Side-chain edits in a nanobody against a Brevibacillus CbrC family protein

Target, a CbrC family protein from Brevibacillus: MNNLPIFKYQPNVYNIGVFKKVPVQNCSICNKETDYIYMGPFYSIDEVENVCPWCIYEGTATKQHNGVLQAAVEYKDKLLSMTYDDESNEYMYFMGYDEVEQFEDDKLVELLFRTPGYISWQEPQWLSHCDEFCAFIGYVNKSELSAMKIDLRDEELLTIKKNYGIDTLDQVSEDSGIYLFQCINCGQHRIHIDHT

Starting nanobody: QVQLQESGGGLVQAGGSLRLSCAASGRTYIINFLGWFRQAPGKEREFVAAVNWSGTFAYYADSVKGRFTISRDNAKNTVFLQMNSLKPEDTAVYYCAGLRRRFGGSELPYSVYWGKGTQVTVSS

In silico complex, binder last:
Amino acid sequence: MNNLPIFKYQPNVYNIGVFKKVPVQNCSICNKETDYIYMGPFYSIDEVENVCPWCIYEGTATKQHNGVLQAAVEYKDKLLSMTYDDESNEYMYFMGYDEVEQFEDDKLVELLFRTPGYISWQEPQWLSHCDEFCAFIGYVNKSELSAMKIDLRDEELLTIKKNYGIDTLDQVSEDSGIYLFQCINCGQHRIHIDHT
Amino acid sequence: QVQLQESGGGLVQAGGSLRLSCAASGRTYIINFLGWFRQAPGKEREFVAAVNWSGTFAYYADSVKGRFTISRDNAKNTVFLQMNSLKPEDTAVYYCAGLRRRFGGSELPYSVYWGKGTQVTVSS
């Protein structure tokens, strides 16, 4: 691959370990040489390895393996949740109790099938703001947030309190991981934190 | 394959310190997290600490928070466990672990690649 694709919702994907630079090998999807392989989530009944960036970007990998790249996603002020169903042996999405089988929103299709997910300790969740999916910026801790001069707005602090039962980031350990997102419309930062 | 080599174990008096090292080699790009587990005689292997590949995220078991620090050498696939204020109950075989987050096709949330272990003994 002479060029690498750019992901609207994953701008730092080559620098945060979601794609790893590796000795040249063949992509398992297109059989072309690649020196990057995908290390992020790939939800499929198939075990999928050695996928190049273009086969993620073009959706050929998810199409070939009937797979998806995201778990839970904030969508239309609700949570689009993903569940693995043991009886049908497939991954299914829900909005509340209603199964979602068809995805007609182009932005949602891009996020679910053509955007690399991020690697997380527990289950990932993709954040939204301003009626748009946020970009995943990276993995930070409290010290790094301070060094970057990122101040969370009051609205985000209320959301964090509601979601995690904490009043301030002081209640998060100094070494604990923070999954950092940024609104692509207004630039506001949002965070997801593993529960424990 | 991923190979993990521990070093730095030994005998130390209570209140003392030890630093464990683990070097990862082989197909290290398949590892999302590097960390440490331990197993005392007659007990289950338990999580101690882990750090992501960049060294940004660190996770600790409650029993070691504030006493143990996990860190990573930026130039190598090497992780360190600094163990301070050691107690007799920290006596165990310490295993380096490579963790690959499993997505799809697997029943387990992680695949674990184990080192051979290094003995840590804390005398009272």

The site includes target Trp121 and its loop, a strand bearing Tyr139 and Val140, a patch around Val22, and the loops carrying Pro41, Tyr43 and Glu49. Residues are numbered sequentially along each chain, without antibody numbering, and every edit is in the binder. All structures and binding effects are computed, not measured, and may be mistaken.

The variant with asparagine 52 to methionine and arginine 102 to glycine shows better predicted binding than the start. In CDR2, Asn52 only grazes target Tyr139, whereas the longer, nonpolar methionine lies against both Ile119 and Tyr139. In CDR3, position 102 trades a salt bridge with target Glu47 for a backbone hydrogen bond with Phe42. The pose shifts, and either edit could be responsible for the gain. This variant becomes the running best.

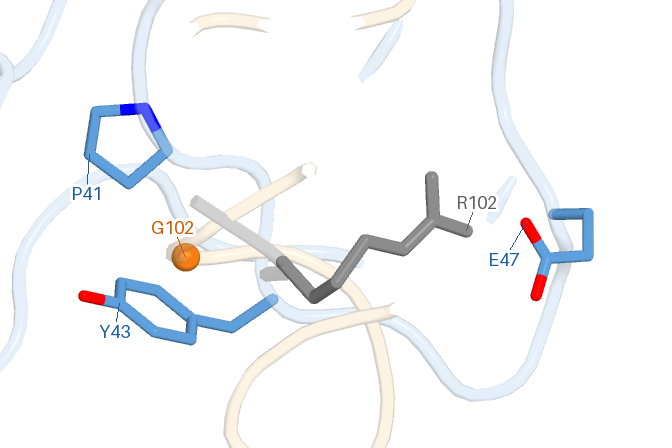
Arginine 102 to glycine near target Pro41, Tyr43 and Glu47, with the old side chain gray, the new orange and target residues blue. Only one of the repeated predictions is pictured each time, with dashes for its possible hydrogen bonds; some don't hold up in repeat predictions, and the text doesn't count them.

With leucine 99 to phenylalanine and glycine 102 to valine, both in CDR3, the modelled complex seems about as tightly bound. Phe99 rests on target Trp121 as leucine does. Val102 loses the backbone bond, while binder Phe103 reaches target Pro124 in a shifted pose, perhaps compensating. Neither edit is kept.

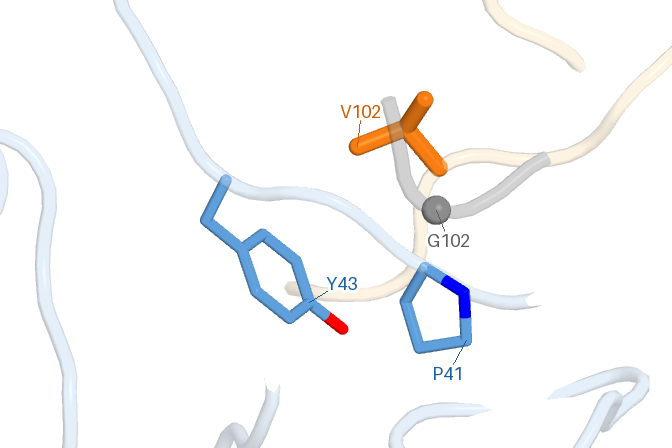
Glycine 102 to valine near target Pro41 and Tyr43.

Changing phenylalanine 57 to tyrosine and serine 106 to phenylalanine is predicted to impair binding. In CDR2, Tyr57 keeps the packing around target Tyr139 and adds hydrogen bonds to the backbone of Val140 and Ile178. In CDR3, Phe106 gains contact with target Trp121 as the pose moves. These added contacts do not explain the decline, and both edits are dropped.

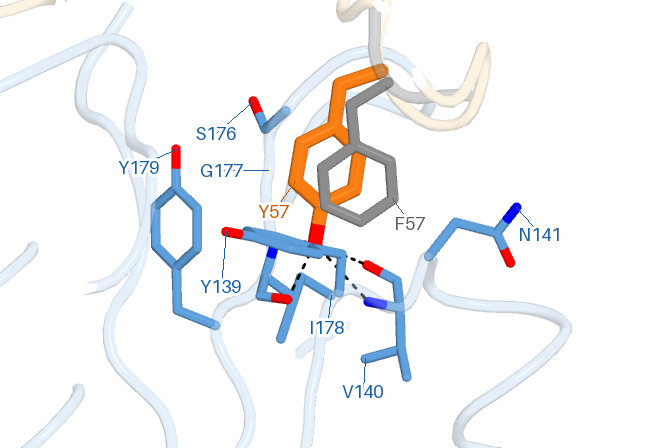
Phenylalanine 57 to tyrosine beside target Tyr139, Val140 and Ile178.

The variant with alanine 50 to phenylalanine, glycine 102 to leucine and glycine 105 to tryptophan shows much poorer predicted binding. Position 50 in CDR2 still touches target Trp121, now joined by Leu102, and Trp105 meets target Tyr43, Glu123 and Pro124. The backbone bonds from both glycines disappear and the pose shifts, suggesting too much added bulk. The running best stands.

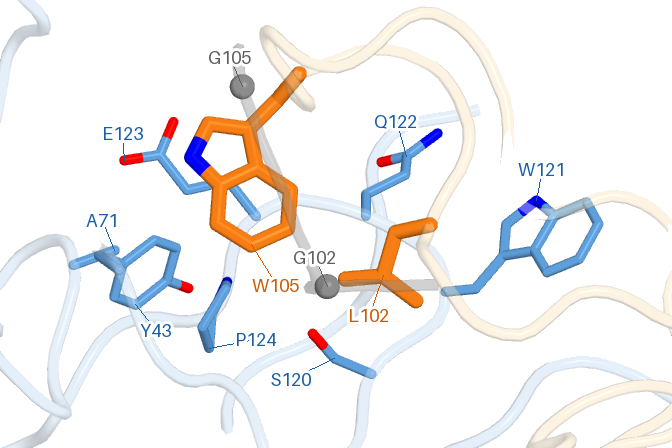
Glycine 105 to tryptophan and glycine 102 to leucine near target Tyr43, Trp121 and Glu123, with the old binder laid onto the new pose.

With isoleucine 31 to leucine and arginine 100 to lysine, the modelled complex seems more tightly bound. Lys100 in CDR3 forms salt bridges with target Glu47 and Glu49, where arginine bonds to the Val48 backbone, so it may use this acidic loop better. As the pose adjusts, CDR1 goes from a faint Ile31 contact with target Met39 to backbone hydrogen bonds from Leu31 and Tyr29 to target Lys20. Both edits are carried forward.

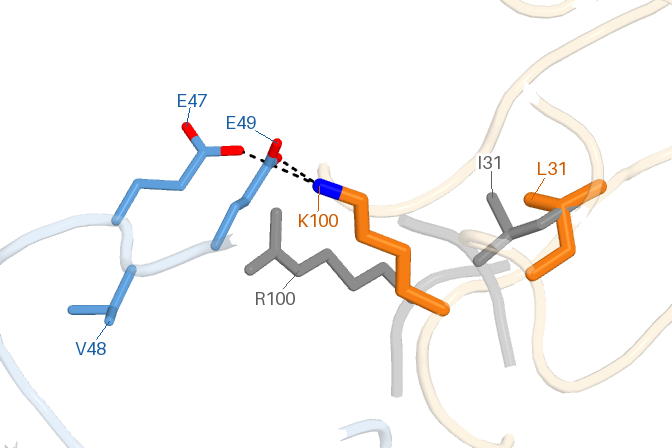
Arginine 100 to lysine and isoleucine 31 to leucine, shown with target Glu47, Val48 and Glu49.

Changing phenylalanine 33 to glutamate and glycine 102 to alanine is expected to impair binding severely, and no reliable pose emerges. Phe33 in CDR1 covers target Ile119 and Trp121, a nonpolar surface poorly suited to a carboxylate. That mismatch is the likelier cause, since position 102 tolerates valine in an earlier variant. Both edits are discarded.

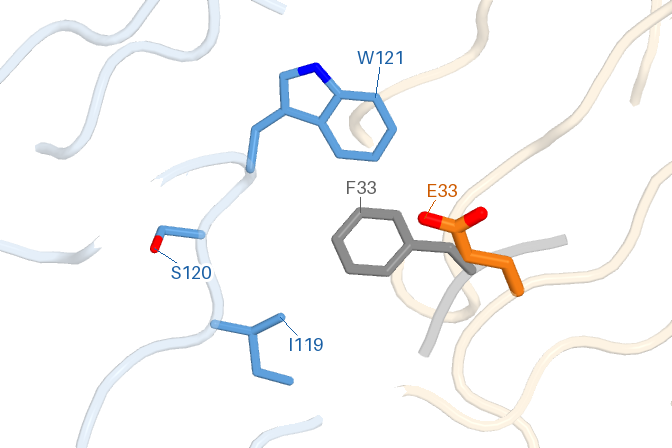
Phenylalanine 33 to glutamate beside target Ile119, Ser120 and Trp121.

The variant with glycine 55 to serine, phenylalanine 57 to histidine and serine 111 to tyrosine shows better predicted binding. In CDR2, Ser55 makes a new contact with target Tyr139. His57 keeps a ring against target Tyr139, Val140 and Gly177 and adds a hydrogen bond to the Val140 backbone. Tyr57 also makes that bond, so it alone is no guarantee of improvement. Tyr111 in CDR3 only brushes target Trp121, while binder Gly102 gains a backbone bond with target Ser120. All three edits join the running best.

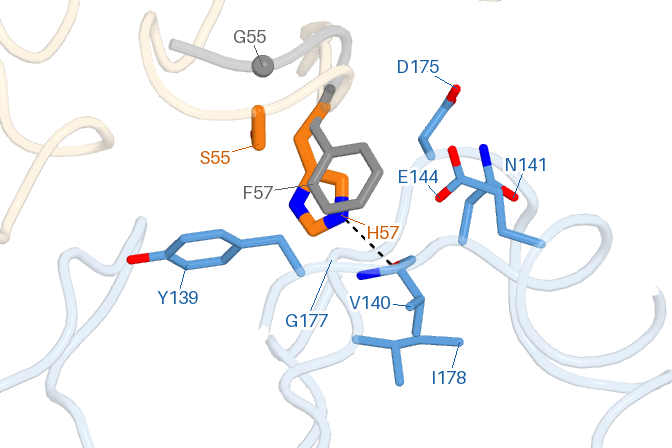
Phenylalanine 57 to histidine and glycine 55 to serine near target Tyr139, Val140 and Gly177.

With threonine 56 to glycine and phenylalanine 103 to isoleucine, the modelled complex seems more tightly bound. Position 56 in CDR2 gives up only marginal contacts. Ile103 in CDR3 retains the packing on target Pro41, Tyr43 and Glu123 and extends it to Gln122 and Pro124, so a compact branched chain may fit between these loops better than a ring. Both edits are retained.

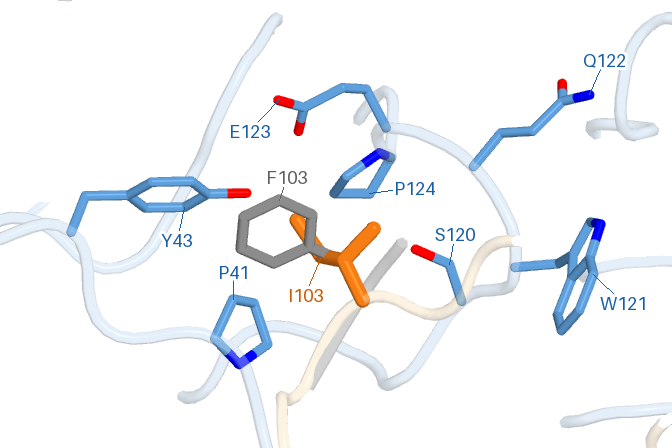
Phenylalanine 103 to isoleucine among target Pro41, Tyr43, Gln122, Glu123 and Pro124.

Changing leucine 31 to histidine, glycine 104 to proline and tyrosine 111 to phenylalanine is predicted to impair binding greatly, leaving no dependable pose. In the running best, Leu31 bonds through its backbone to target Lys20, Gly104 does so to Ser120, and Tyr111 contributes little contact. Proline lacks an amide hydrogen and restricts the backbone, making it a plausible but unproven culprit. None is kept.

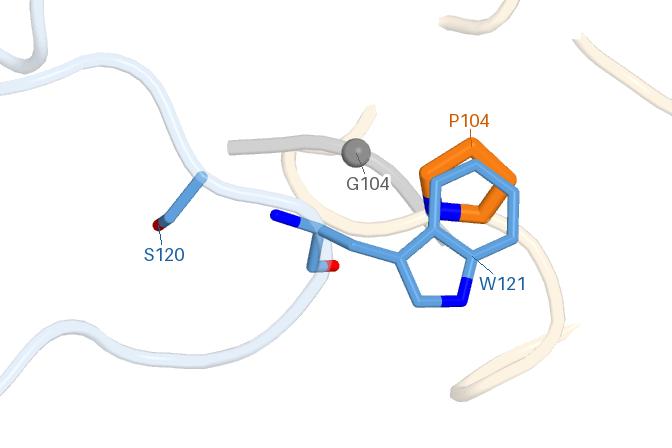
Glycine 104 to proline near target Ser120 and Trp121, with the variant laid onto the earlier pose.

The variant with lysine 100 to asparagine and glycine 104 to glutamine shows much poorer predicted binding. Neutral Asn100 forfeits the salt bridge to target Glu49. Gln104 leans on target Trp121, but the backbone bonds from positions 102 and 104 to target Ser120 both vanish. Either loss could matter, and the variant is set aside.

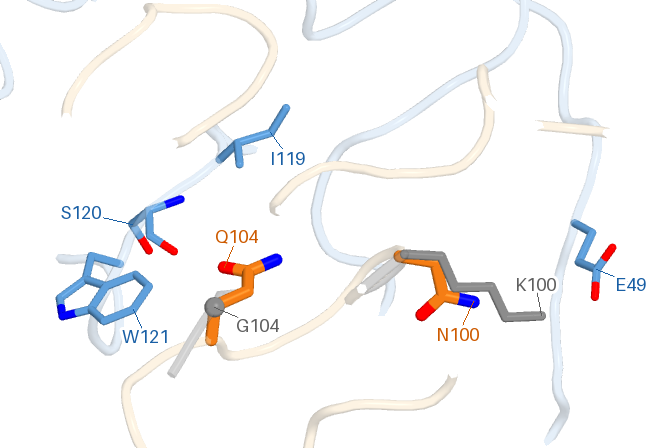
Glycine 104 to glutamine and lysine 100 to asparagine near target Glu49, Ser120 and Trp121.

With arginine 27 to lysine, tyrosine 59 to arginine and glycine 105 to tyrosine, the modelled complex seems far more loosely bound. Position 27 in CDR1 has little contact to lose. Arg59 in CDR2 stays on target Trp121 and adds a salt bridge to Asp194, and Tyr105 also settles on Trp121. However, binder Phe47 leaves Trp121, Gly102 leaves Ser120 and Ile103 leaves Pro41, which may outweigh the gains. The running best is unchanged.

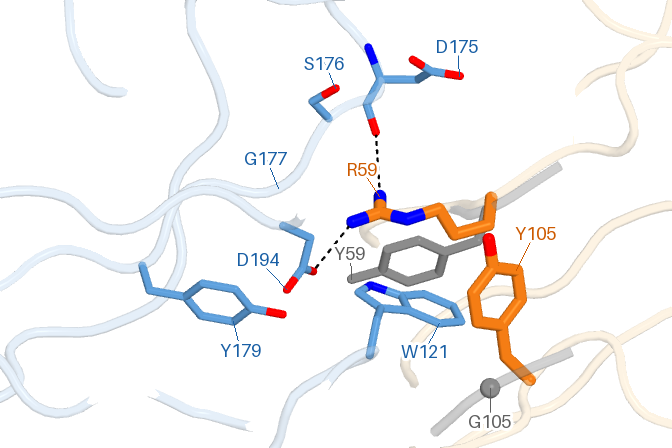
Tyrosine 59 to arginine and glycine 105 to tyrosine near target Trp121, Asp175 and Asp194.

Changing tyrosine 29 to methionine, alanine 58 to serine and serine 106 to isoleucine is expected to impair binding sharply. Tyr29 lies across target Val22, Pro23 and Ile37, whereas flexible methionine scarcely reaches the target and loses the backbone bond to Lys20. Positions 58 and 106 have at most faint contacts before and after. Losing the ring may unseat CDR1, as the pose shifts. The edits are dropped.

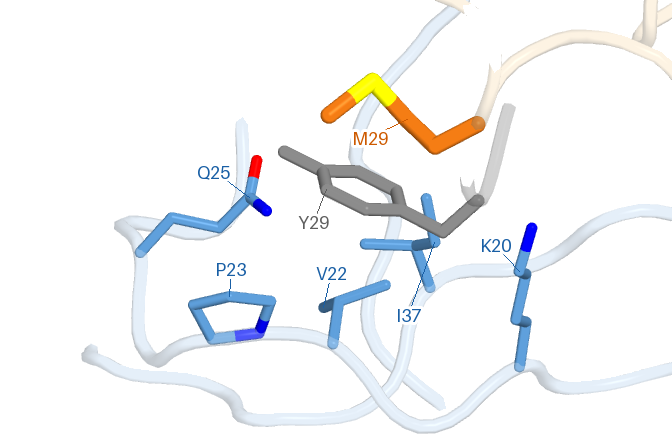
Tyrosine 29 to methionine near target Lys20, Val22, Pro23 and Ile37.

The variant with tyrosine 29 to aspartate and tyrosine 59 to isoleucine shows much poorer predicted binding. Short, charged Asp29 keeps target Lys20 and Val22 but not Pro23 or Ile37. Ile59 still touches target Trp121, yet binder Phe47 loses that contact and His57 moves from target Tyr139 to Trp121. Both tyrosines may help position their neighbors, and both stay.

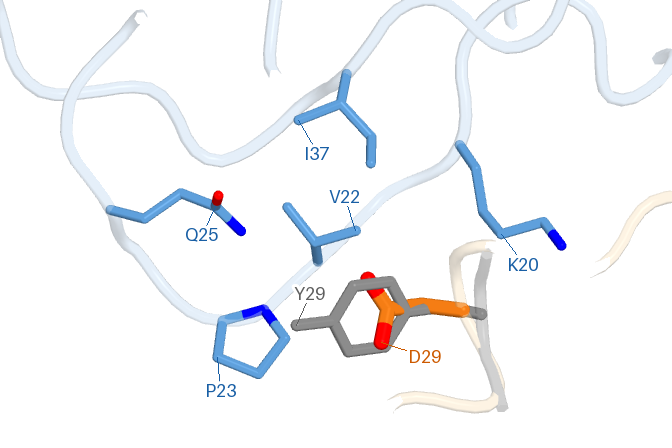
Tyrosine 29 to aspartate near target Lys20, Val22, Pro23 and Ile37.

With serine 55 to threonine, tyrosine 59 to glutamine and serine 106 to glycine, the modelled complex seems more loosely bound. Positions 55 and 106 keep similar contacts. Gln59 remains on target Trp121 and adds a hydrogen bond to Asp194, possibly too little to offset the loss of Phe47 packing and of the His57 bond to target Val140. None is adopted.

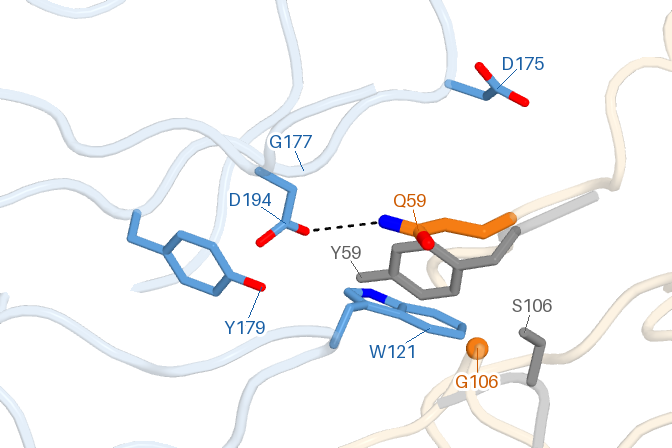
Tyrosine 59 to glutamine and serine 106 to glycine near target Trp121 and Asp194.

Changing tyrosine 59 to asparagine and serine 106 to aspartate is predicted to impair binding. Asn59 touches target Trp121 but offers less surface than a ring, and Asp106, like serine, stays peripheral. Binder Phe47 again parts from Trp121, and Ile103 from target Pro41, which may account for the decline. The running best holds.

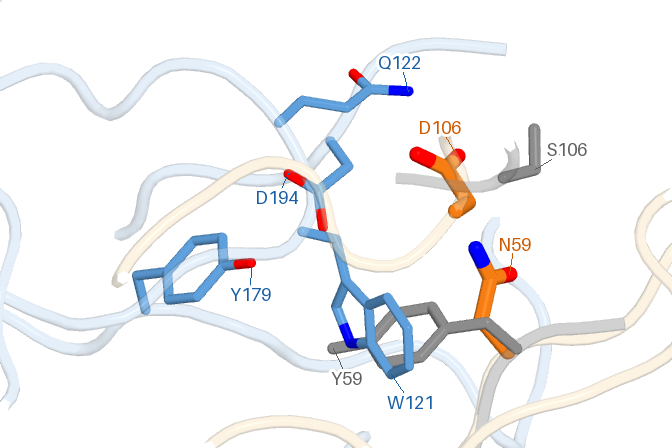
Tyrosine 59 to asparagine and serine 106 to aspartate near target Trp121 and Gln122.

The variant with serine 54 to asparagine and tyrosine 59 to lysine shows essentially unchanged predicted binding. In CDR2, Asn54 turns glancing contacts into packing on target Gly17, Ile119 and Tyr139 and a hydrogen bond to the Ile16 backbone. Lys59 lies along target Trp121 and pairs with Asp194. These gains may balance the lost Phe47 packing and His57 hydrogen bond. Neither edit is carried forward.

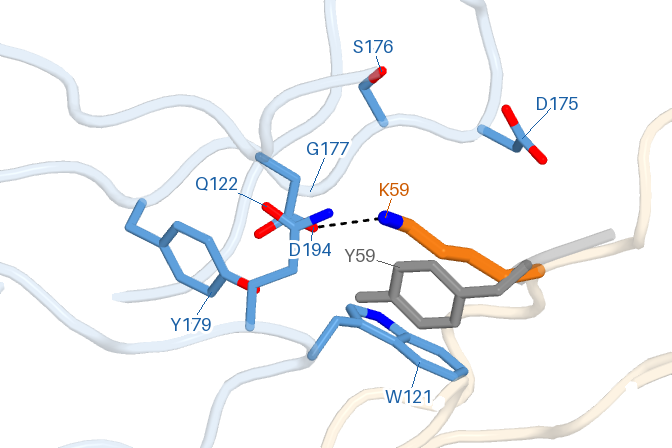
Tyrosine 59 to lysine near target Trp121, Asp175 and Asp194.

With serine 54 to isoleucine and glycine 105 to proline, the modelled complex seems far more loosely bound. Ile54 gains packing on target Ile119 and Tyr139, but Pro105 loses glycine's light contact with Trp121, and binder Ile103 leaves target Pro41 and Glu123. Proline may distort CDR3, though its effect is not isolated. Both edits are rejected.

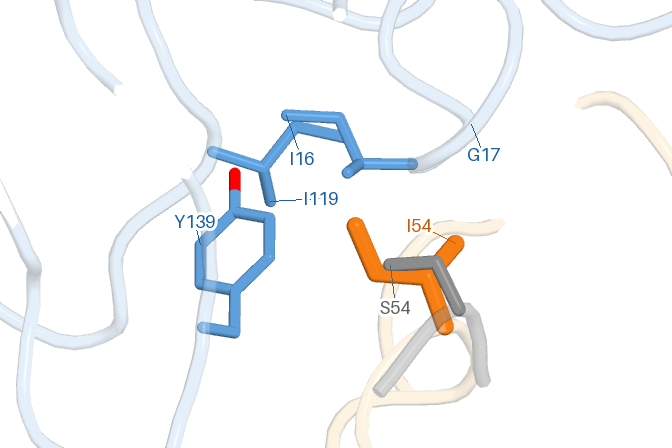
Serine 54 to isoleucine near target Ile16, Gly17, Ile119 and Tyr139.

The overall best is the variant that introduces Gly56 and Ile103, and it also carries Leu31, Met52, Ser55, His57, Lys100, Gly102 and Tyr111. It is predicted to bind far better than the start, with a confidently modelled interface.

Final nanobody: QVQLQESGGGLVQAGGSLRLSCAASGRTYILNFLGWFRQAPGKEREFVAAVMWSSGHAYYADSVKGRFTISRDNAKNTVFLQMNSLKPEDTAVYYCAGLKRGIGGSELPYYVYWGKGTQVTVSS

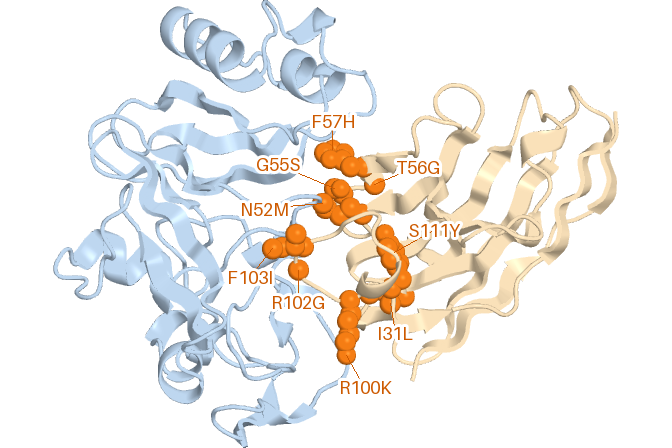
The whole final complex, with the target pale blue, the binder pale orange and side chains that differ from the start as orange spheres.

The predictions favor surrounding target Trp121 with binder Phe33, Phe47, Ala50 and Tyr59, and covering the nearby Ile119 and Tyr139 with Met52. They favor an aromatic ring at binder position 29 over target Val22, Pro23 and Ile37, a small residue at 55, and histidine at 57 against target Tyr139 and Val140. In CDR3 they favor a positive charge at 100 facing target Glu49, a branched nonpolar residue at 103, and glycines at 102 and 104, whose backbones bond to target Ser120.

Because edits come in groups, individual contributions remain inferences. With that caveat, the predictions argue against a negative charge at 33, loss of the ring at 29, and proline or bulk at 104 and 105. Replacing Tyr59 consistently costs the Phe47 contact and at best breaks even, so new polar bonds appear to be of little value when they disturb the packing around target Trp121.